# Shaping a nanobody against an Azospirillum RelE/ParE toxin

The surface this nanobody covers includes the start of a helix near the N-terminus, a long loop rich in glycine, and neighbouring strands, with arginines lying beside nonpolar side chains. It belongs to our target, a RelE/ParE family toxin from a type II toxin-antitoxin system of Azospirillum.

Target sequence: MKQPRWTQPARNDFLGICEWIEQRNPGAAGIVGRKVLDAVERIGGTPRIGRTGRVPGTRELVVPGLPYIIVYLIDGDGTDDAVAILRIIHGAMRWPDE

Starting nanobody: EVQLLESGGGEVQPGGSLRLSCAASGFTLSRYTMSWYRQAPGKQREWVSTIDKDGDTQYAESVKGRFTISRDNAKNTLYLQMSSLRAEDTAVYYCAKTVHRVTENGLESYEYWGQGTLVTVKP

The predicted pose of the binder on its target:
Amino acid sequence: MKQPRWTQPARNDFLGICEWIEQRNPGAAGIVGRKVLDAVERIGGTPRIGRTGRVPGTRELVVPGLPYIIVYLIDGDGTDDAVAILRIIHGAMRWPDE
Amino acid sequence: EVQLLESGGGEVQPGGSLRLSCAASGFTLSRYTMSWYRQAPGKQREWVSTIDKDGDTQYAESVKGRFTISRDNAKNTLYLQMSSLRAEDTAVYYCAKTVHRVTENGLESYEYWGQGTLVTVKP
């Protein structure tokens, strides 16, 4: 199975989350980052694991135990589904309007 | 050339039912995310319902339980079954095809629209 592709906004979201946590709770950013990456890996293995998303055609997966949501798209014609990670947002965030 | 042609609109009494159709040509409907939108006079266009490539459906809260989106892949046609219609459902209803393009800078989405079909729910 192909590894999920990360868009620049998704990479920026991930790095911003980790930096924010490190500033407030040193040592926790690694744990949170691993949980997010594990969730991304699960999407890569089982692309339809997430619920249908706020944006029609996208999917969303809540990171277990955390208030973060991975927004992604399955990009393909049904023979070789490629996953693109679009954003990683806080569950309270008003996306896509934010 | 992509073409979407809506039909089935008309006047209906409150509580009534209508079925809208959207005949698609120039593409295979089942390979794309397909949606219904509506626009009441003087208001912004609002999303109503979506069926994705996998057949999973979503509905706006205002229509959930009353409207059903479906498709017939053999006829390349999208449907919206509307029941328990209310005055606030009066609008031009549009069929839409969404094409997502993922770039390094994120998601770009393009929507192709039909001409619309008018649904009027009488007072």

Every structure and outcome here comes from computation, and none from measurement. Residues are numbered sequentially along each chain, without an antibody numbering scheme. Swaps are always in the nanobody, and each design is compared with the parent, meaning the best design so far.

## G106R

Q: Gly106 in CDR3 only grazes target Thr7 and Pro9. Is complex formation predicted to be favoured or disfavoured by G106R?

A: Strongly disfavoured, so the parent stays. The nanobody can no longer be placed reliably on the target. Arginine may be too bulky here, or the loop may need a backbone shape that glycine adopts most easily.

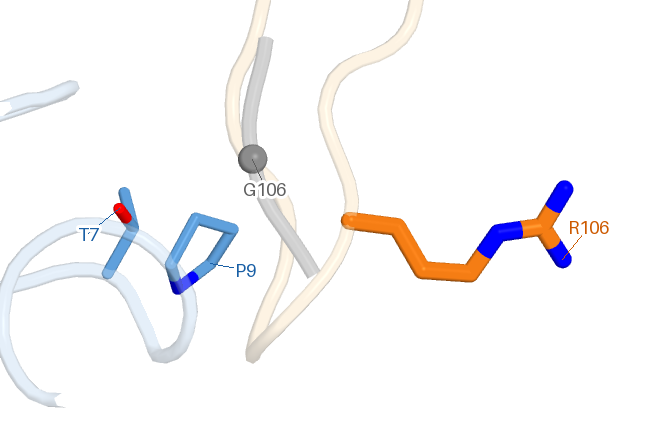
G106R laid onto the parent's pose near target Thr7 and Pro9, with the old residue gray, the new one orange and target residues blue. In every panel, a dashed line is a polar contact in that particular model; the text follows the consensus of the predictions, so the two can differ.

## N105D

Q: Asn105 in CDR3 brushes target Pro9. What happens to predicted binding in the N105D design?

A: It likely stays put, and the swap is not kept. Aspartate makes the same faint contact, suggesting that a similarly sized side chain at this edge can carry a negative charge at little cost.

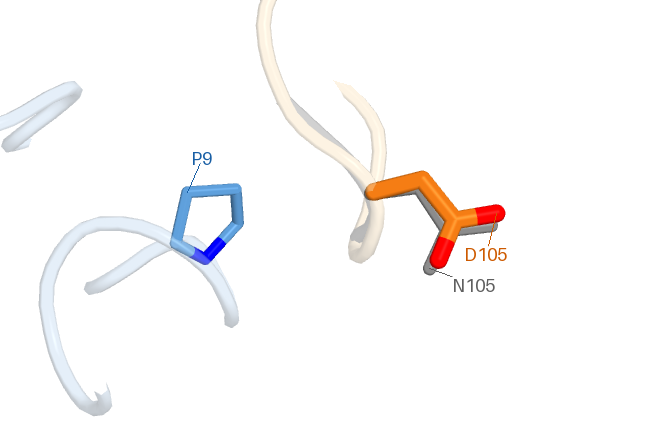
N105D beside target Pro9.

## D56S/Q58D/V102L

Q: In CDR2, Asp56 forms a salt bridge with target Arg59, while Gln58 hydrogen-bonds to target Thr52 and the Gly53 backbone. Val102 in CDR3 rests against target Arg5, Ala84 and Leu86, its backbone bonding to that arginine. Does D56S/Q58D/V102L sacrifice predicted binding strength?

A: Yes, predicted strength is sacrificed, and the parent stays. No dependable model of the complex emerges. Losing the salt bridge or crowding the valine's site could be responsible, but we cannot separate the swaps.

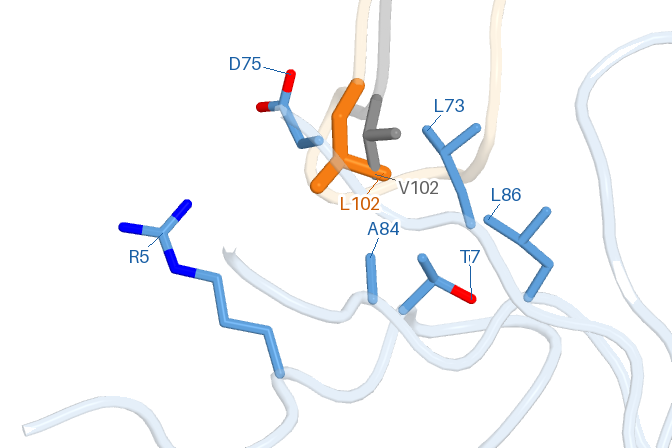
V102L among target Arg5, Leu73, Ala84 and Leu86.

## L107I

Q: Leu107 in CDR3 leans on target Leu86. Is complex formation expected to be favoured or disfavoured by L107I?

A: Disfavoured, so leucine stays. The binding arrangement becomes uncertain. Since these side chains share size and nonpolar character, shape is the likely issue: isoleucine branches closer to the backbone.

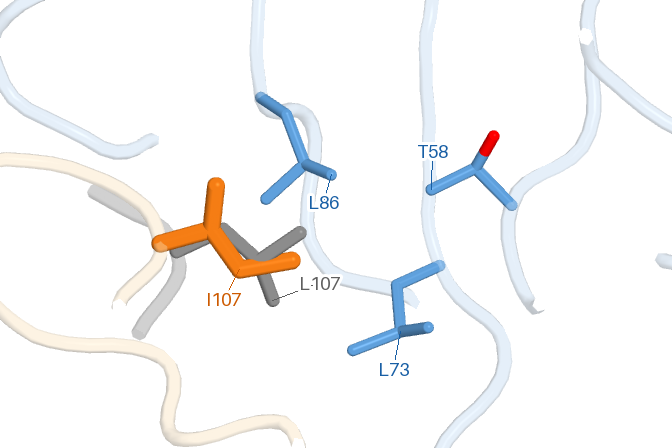
L107I with target Thr58, Leu73 and Leu86.

## K53V

Q: Lys53 in CDR2 hydrogen-bonds to the backbone of target Ile74 and Gly76. What happens to modelled binding with K53V?

A: It likely goes down, and lysine is retained. The new contacts are too uncertain to read, but valine has neither lysine's reach nor its amino group, so those bonds are presumably lost.

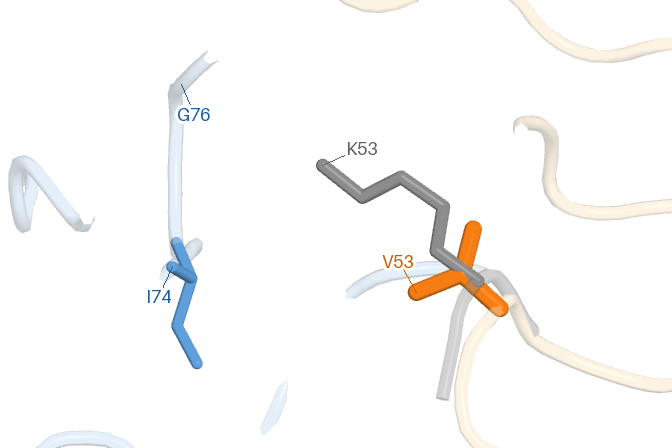
K53V near target Ile74 and Gly76.

## T33H/D54Y/H100W

Q: Thr33 in CDR1 lies against target Pro56 and Gly57. Asp54 in CDR2 forms salt bridges with target Arg48 and Arg59. His100 in CDR3 bonds to the target's Pro56 backbone and contacts its Leu73. Does T33H/D54Y/H100W sacrifice computed binding strength?

A: Yes, computed strength falls, and the parent stands. The nanobody finds no convincing placement. Each swap adds bulk, so crowding is plausible, though none can be blamed individually.

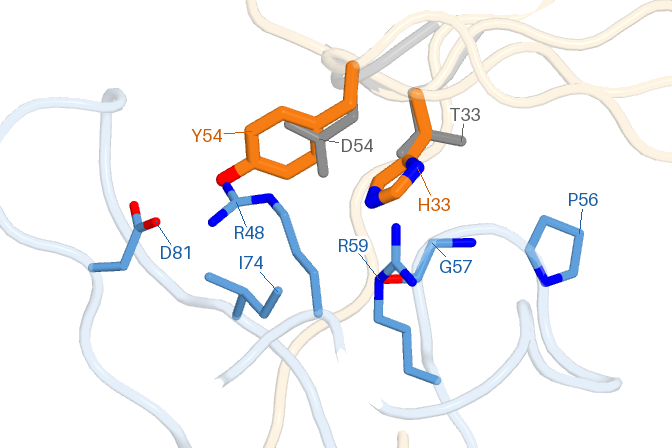
D54Y and T33H laid onto the parent's pose near target Arg48, Pro56, Gly57, Arg59 and Ile74.

## G106D

Q: We return to Gly106, in light contact with target Thr7 and Pro9. Is modelled complex formation favoured or disfavoured by G106D?

A: Strongly disfavoured, and glycine stays. Again there is no trustworthy structure. Opposite charges both fare badly, which points to limited room or backbone geometry more than to electrostatics.

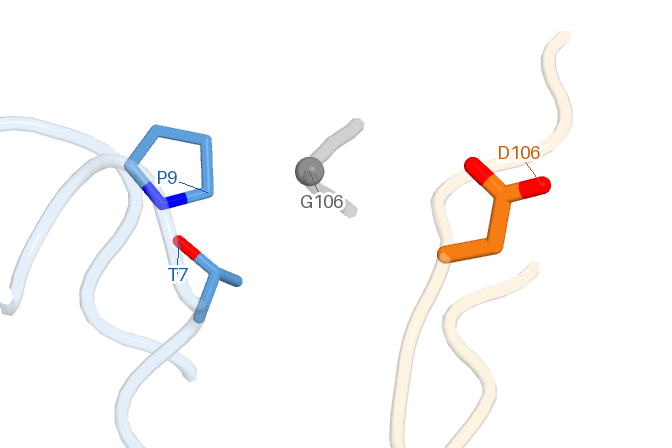
G106D laid onto the parent's pose beside target Thr7 and Pro9.

## T50Y

Q: Thr50 in CDR2 sits against target Pro56. What happens to predicted binding in the T50Y design?

A: It likely goes up, and this becomes the parent. Tyr50 keeps the proline contact, reaches target Thr52 and hydrogen-bonds to the target's Gly53 backbone. Nanobody Gln58 moves its backbone-directed bond from target Gly53 to Thr52, while losing its packing there. Tyrosine probably suits this loop because its ring covers more surface and its hydroxyl can reach exposed backbone.

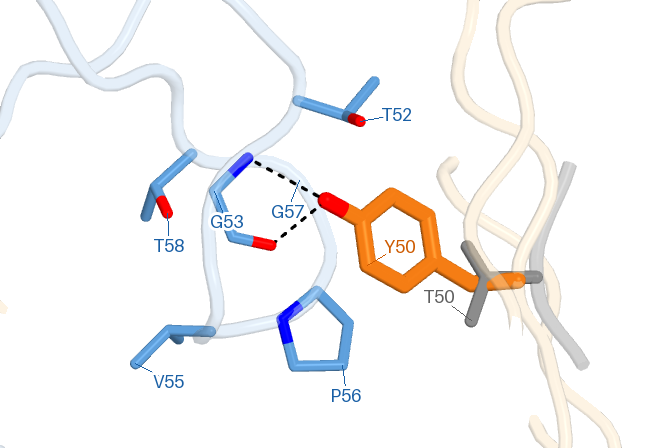
T50Y against the target loop, including Thr52, Gly53, Val55 and Pro56.

## T57N/T103I/G106H

Q: Thr57 in CDR2 skims target Thr52, Thr103 in CDR3 skims target Thr7, and Gly106 lies just against target Thr7 and Pro9. Does T57N/T103I/G106H sacrifice expected binding strength?

A: Yes, expected strength drops, and the swaps are discarded. Asn57 remains marginal, Ile103 makes no lasting contact, and His106 presses on target Gln8. The backbone bond to that glutamine passes from nanobody Glu104 to Asn105, and Val102 loses target Leu86, although Gln58 and His100 gain contacts with the target's long loop. A CDR3 rearrangement on losing glycine would fit the earlier results, but the other swaps may contribute.

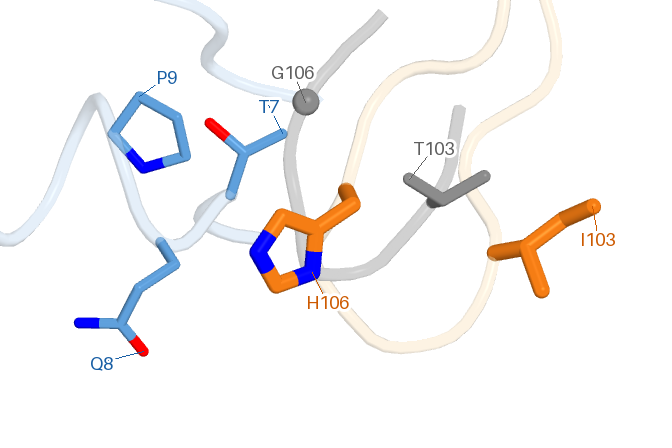
G106H and T103I near target Thr7, Gln8 and Pro9.

## S35F

Q: Ser35 in CDR1 only just reaches target Pro56. Is complex formation predicted to be favoured or disfavoured by S35F?

A: Strongly disfavoured, so serine stays. The complex cannot be modelled with confidence. Nanobody Thr33 and Tyr50 already flank that proline, probably leaving no room for a phenyl ring. A faint contact need not mean empty space.

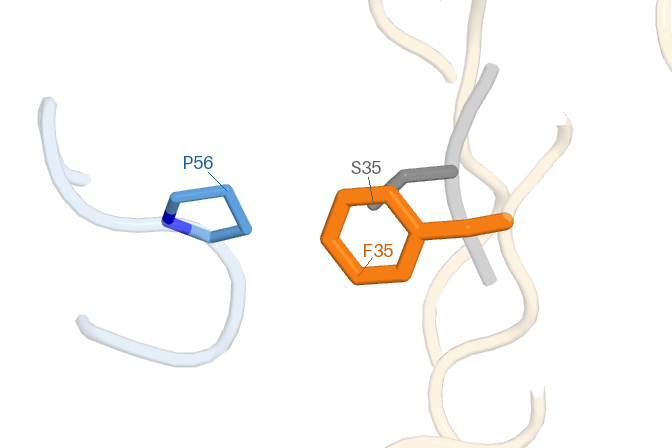
S35F next to target Pro56.

## Y50T/Q58N/E104D

Q: Tyr50 engages target Thr52, Gly53 and Pro56, and Gln58 bonds to the target's Thr52 backbone. Glu104 in CDR3 pairs backbone to backbone with target Gln8. What happens to computed binding with Y50T/Q58N/E104D?

A: It likely goes down, and the parent remains. Thr50 retains only the proline contact. Asn58 bonds to the target's Gly53 backbone, while Asp104 keeps the backbone pairing and forms a salt bridge with target Arg11. Undoing the helpful tyrosine is the likeliest cause, though this design does not isolate it.

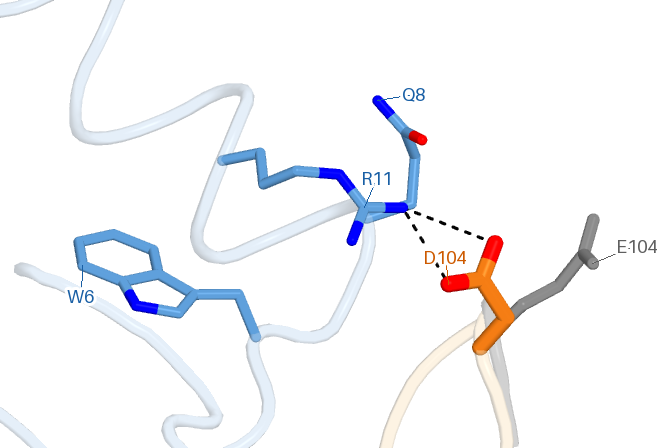
E104D with target Trp6, Gln8 and Arg11.

## D54F

Q: Asp54 lies against target Arg48 and pairs its charge with target Arg48 and Arg59. Does D54F sacrifice predicted binding strength?

A: No, predicted strength improves, giving a new parent. Phe54 settles against target Arg48 and Ile74, while nanobody Asp56 gains a salt bridge to that arginine. Nonpolar contact seems to repay the lost charge, helped by a neighbour taking over the pairing. The earlier design containing D54Y therefore did not rule out an aromatic ring here.

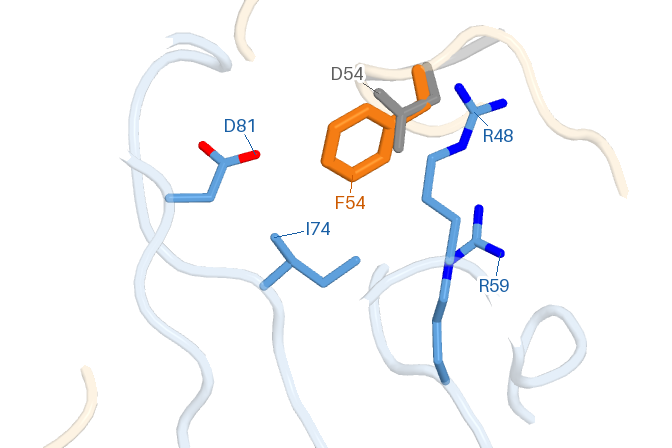
D54F among target Arg48, Arg59, Ile74 and Asp81.

## E104D

Q: In this parent, Glu104 meets target Gln8 through packing and a backbone bond, and forms a salt bridge with target Arg11. Is modelled complex formation favoured or disfavoured by E104D alone?

A: Neither; it is essentially unaffected, and glutamate stays. Asp104 loses the packing but keeps the backbone bond and salt bridge, so the extra length appears to matter little.

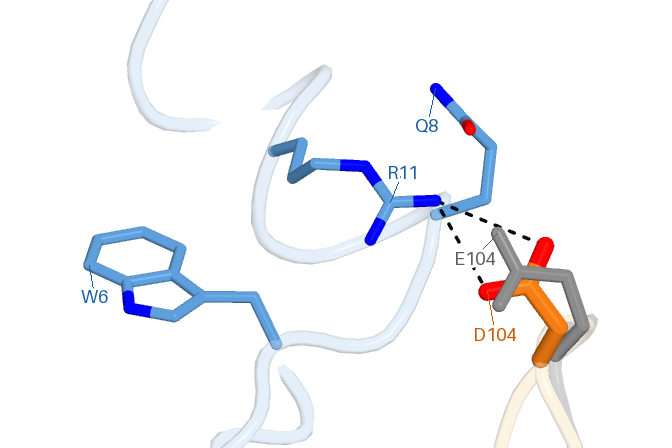
E104D beside target Trp6, Gln8 and Arg11.

## D56Y

Q: Asp56 now forms salt bridges with target Arg48 and Arg59. What happens to expected binding in the D56Y design?

A: It likely goes down sharply, so aspartate stays. Tyr56 rests on target Thr52 and the salt bridges vanish. With position 54 already neutral, this swap probably leaves the target's arginines short of countercharge.

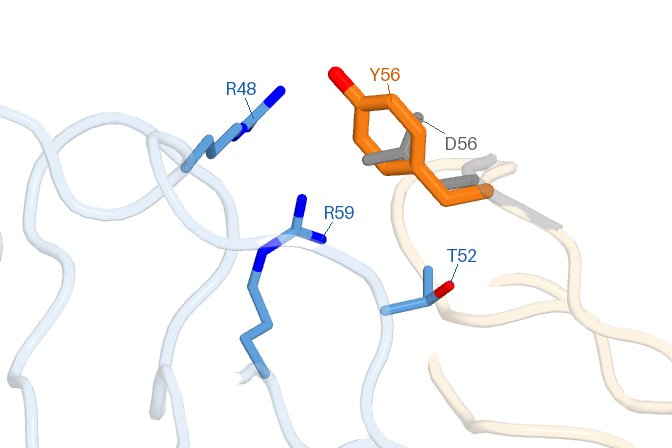
D56Y with target Arg48, Thr52 and Arg59.

## Q58N/T103S/S109I

Q: Gln58 hydrogen-bonds to target Thr52 and Gly53. In CDR3, Thr103 grazes target Thr7, and Ser109 has no consistent target partner. Does Q58N/T103S/S109I sacrifice modelled binding strength?

A: No, modelled strength improves, and all three swaps enter the parent. Asn58 bonds to the backbone of target Thr52 and Gly53 and nestles against the threonine. Ser103 still grazes target Thr7, and Ile109 just reaches target Val55. Nanobody Tyr50 gains a bond to the target's Thr58 backbone, and His100 gains contact with target Gly57. A closer fit along the loop may explain the gain, but no single swap earns the credit.

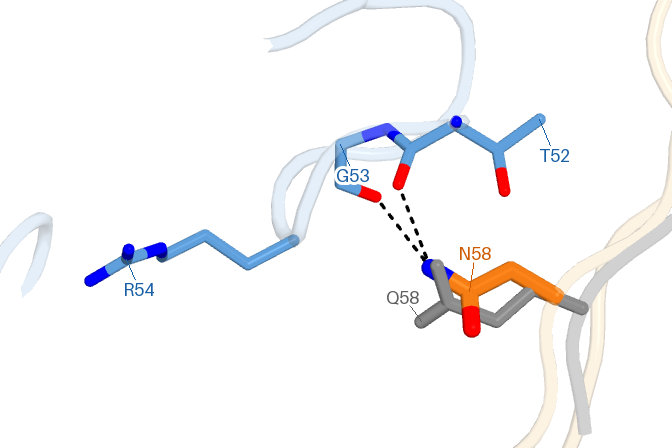
Q58N beside target Thr52, Gly53 and Arg54.

## F54S

Q: Phe54 lies across target Arg48 and Ile74. Is complex formation computed to be favoured or disfavoured by F54S?

A: Disfavoured, and phenylalanine stays. Ser54 still contacts the arginine but loses the isoleucine, and nanobody Tyr50 loses its bond to target Thr58. This supports the idea that the ring's nonpolar reach is useful.

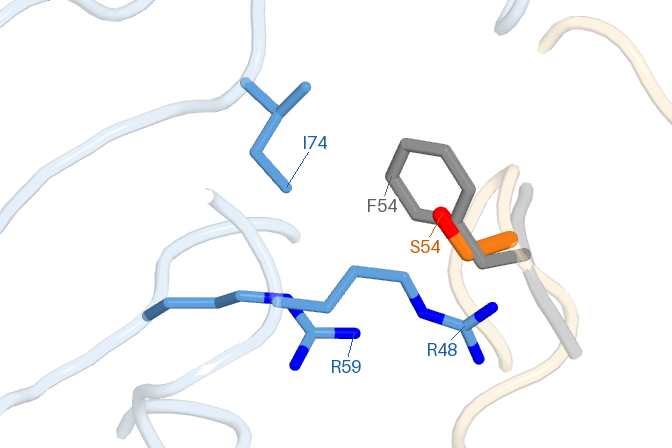
F54S near target Arg48, Arg59 and Ile74.

## N105D

Q: Asn105 still makes only glancing contact with target Pro9. What happens to predicted binding when N105D is made in the current parent?

A: It likely stays put, and the parent is unchanged. Asp105 keeps the glancing contact, while nanobody Val102 loses its packing against target Arg5 at no evident cost. Position 105 again seems indifferent to amide or acid.

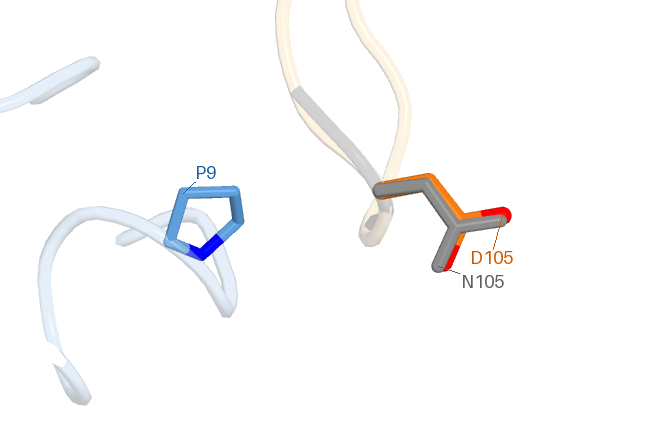
N105D next to target Pro9.

## E104D

Q: Glu104 retains its packing and backbone bond with target Gln8 and its salt bridge to target Arg11. Does E104D sacrifice predicted binding strength in this parent?

A: No, predicted strength is roughly preserved, and we keep the parent. Asp104 holds only the backbone bond, and nanobody Val102 no longer rests on target Arg5. The salt bridge disappears without a clear penalty, suggesting that it contributes little.

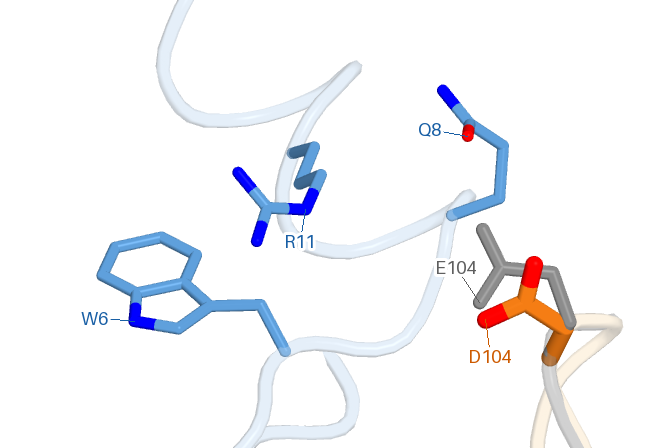
E104D near target Trp6, Gln8 and Arg11.

## T50Y/D54F/Q58N/T103S/S109I

The best design overall carries T50Y/D54F/Q58N/T103S/S109I. It is predicted to bind far better than the starting nanobody, and its interface is modelled with confidence.

Final nanobody: EVQLLESGGGEVQPGGSLRLSCAASGFTLSRYTMSWYRQAPGKQREWVSYIDKFGDTNYAESVKGRFTISRDNAKNTLYLQMSSLRAEDTAVYYCAKTVHRVSENGLEIYEYWGQGTLVTVKP

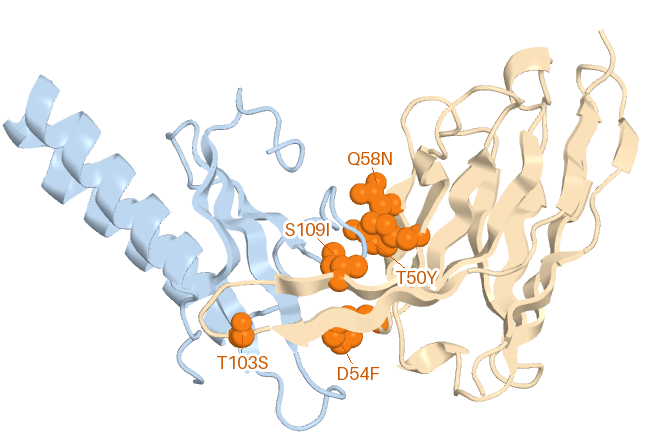
The whole final complex, with the target pale blue, the nanobody pale orange and the side chains changed from the start as orange spheres.

## What this target wants from a binder

The predictions favour a close fit around the target loop from Thr52 to Thr58. Nanobody Tyr50 supplies a ring and a hydroxyl that bonds to backbone, supported by Thr33, Asn58 and His100. Asn58 succeeds together with Ser103 and Ile109, so their separate value is unknown.

Around target Arg48, Arg59 and Ile74, they favour mixed chemistry in CDR2: a nonpolar ring at 54, acids at 52 and 56, and a long hydrogen-bond donor at 53. The case for Asp52 rests on its modelled salt bridge alone. In CDR3, Val102 and Leu107 cover target Leu86, while position 104 bonds through its backbone and accepts either acid. Position 105 accepts asparagine or aspartate.

The predictions argue most strongly against replacing nanobody Gly106, putting a bulky ring at 35, or trading the charge at 56 for tyrosine. They also disfavour valine at 53, serine in place of Phe54, and even the conservative change to isoleucine at 107.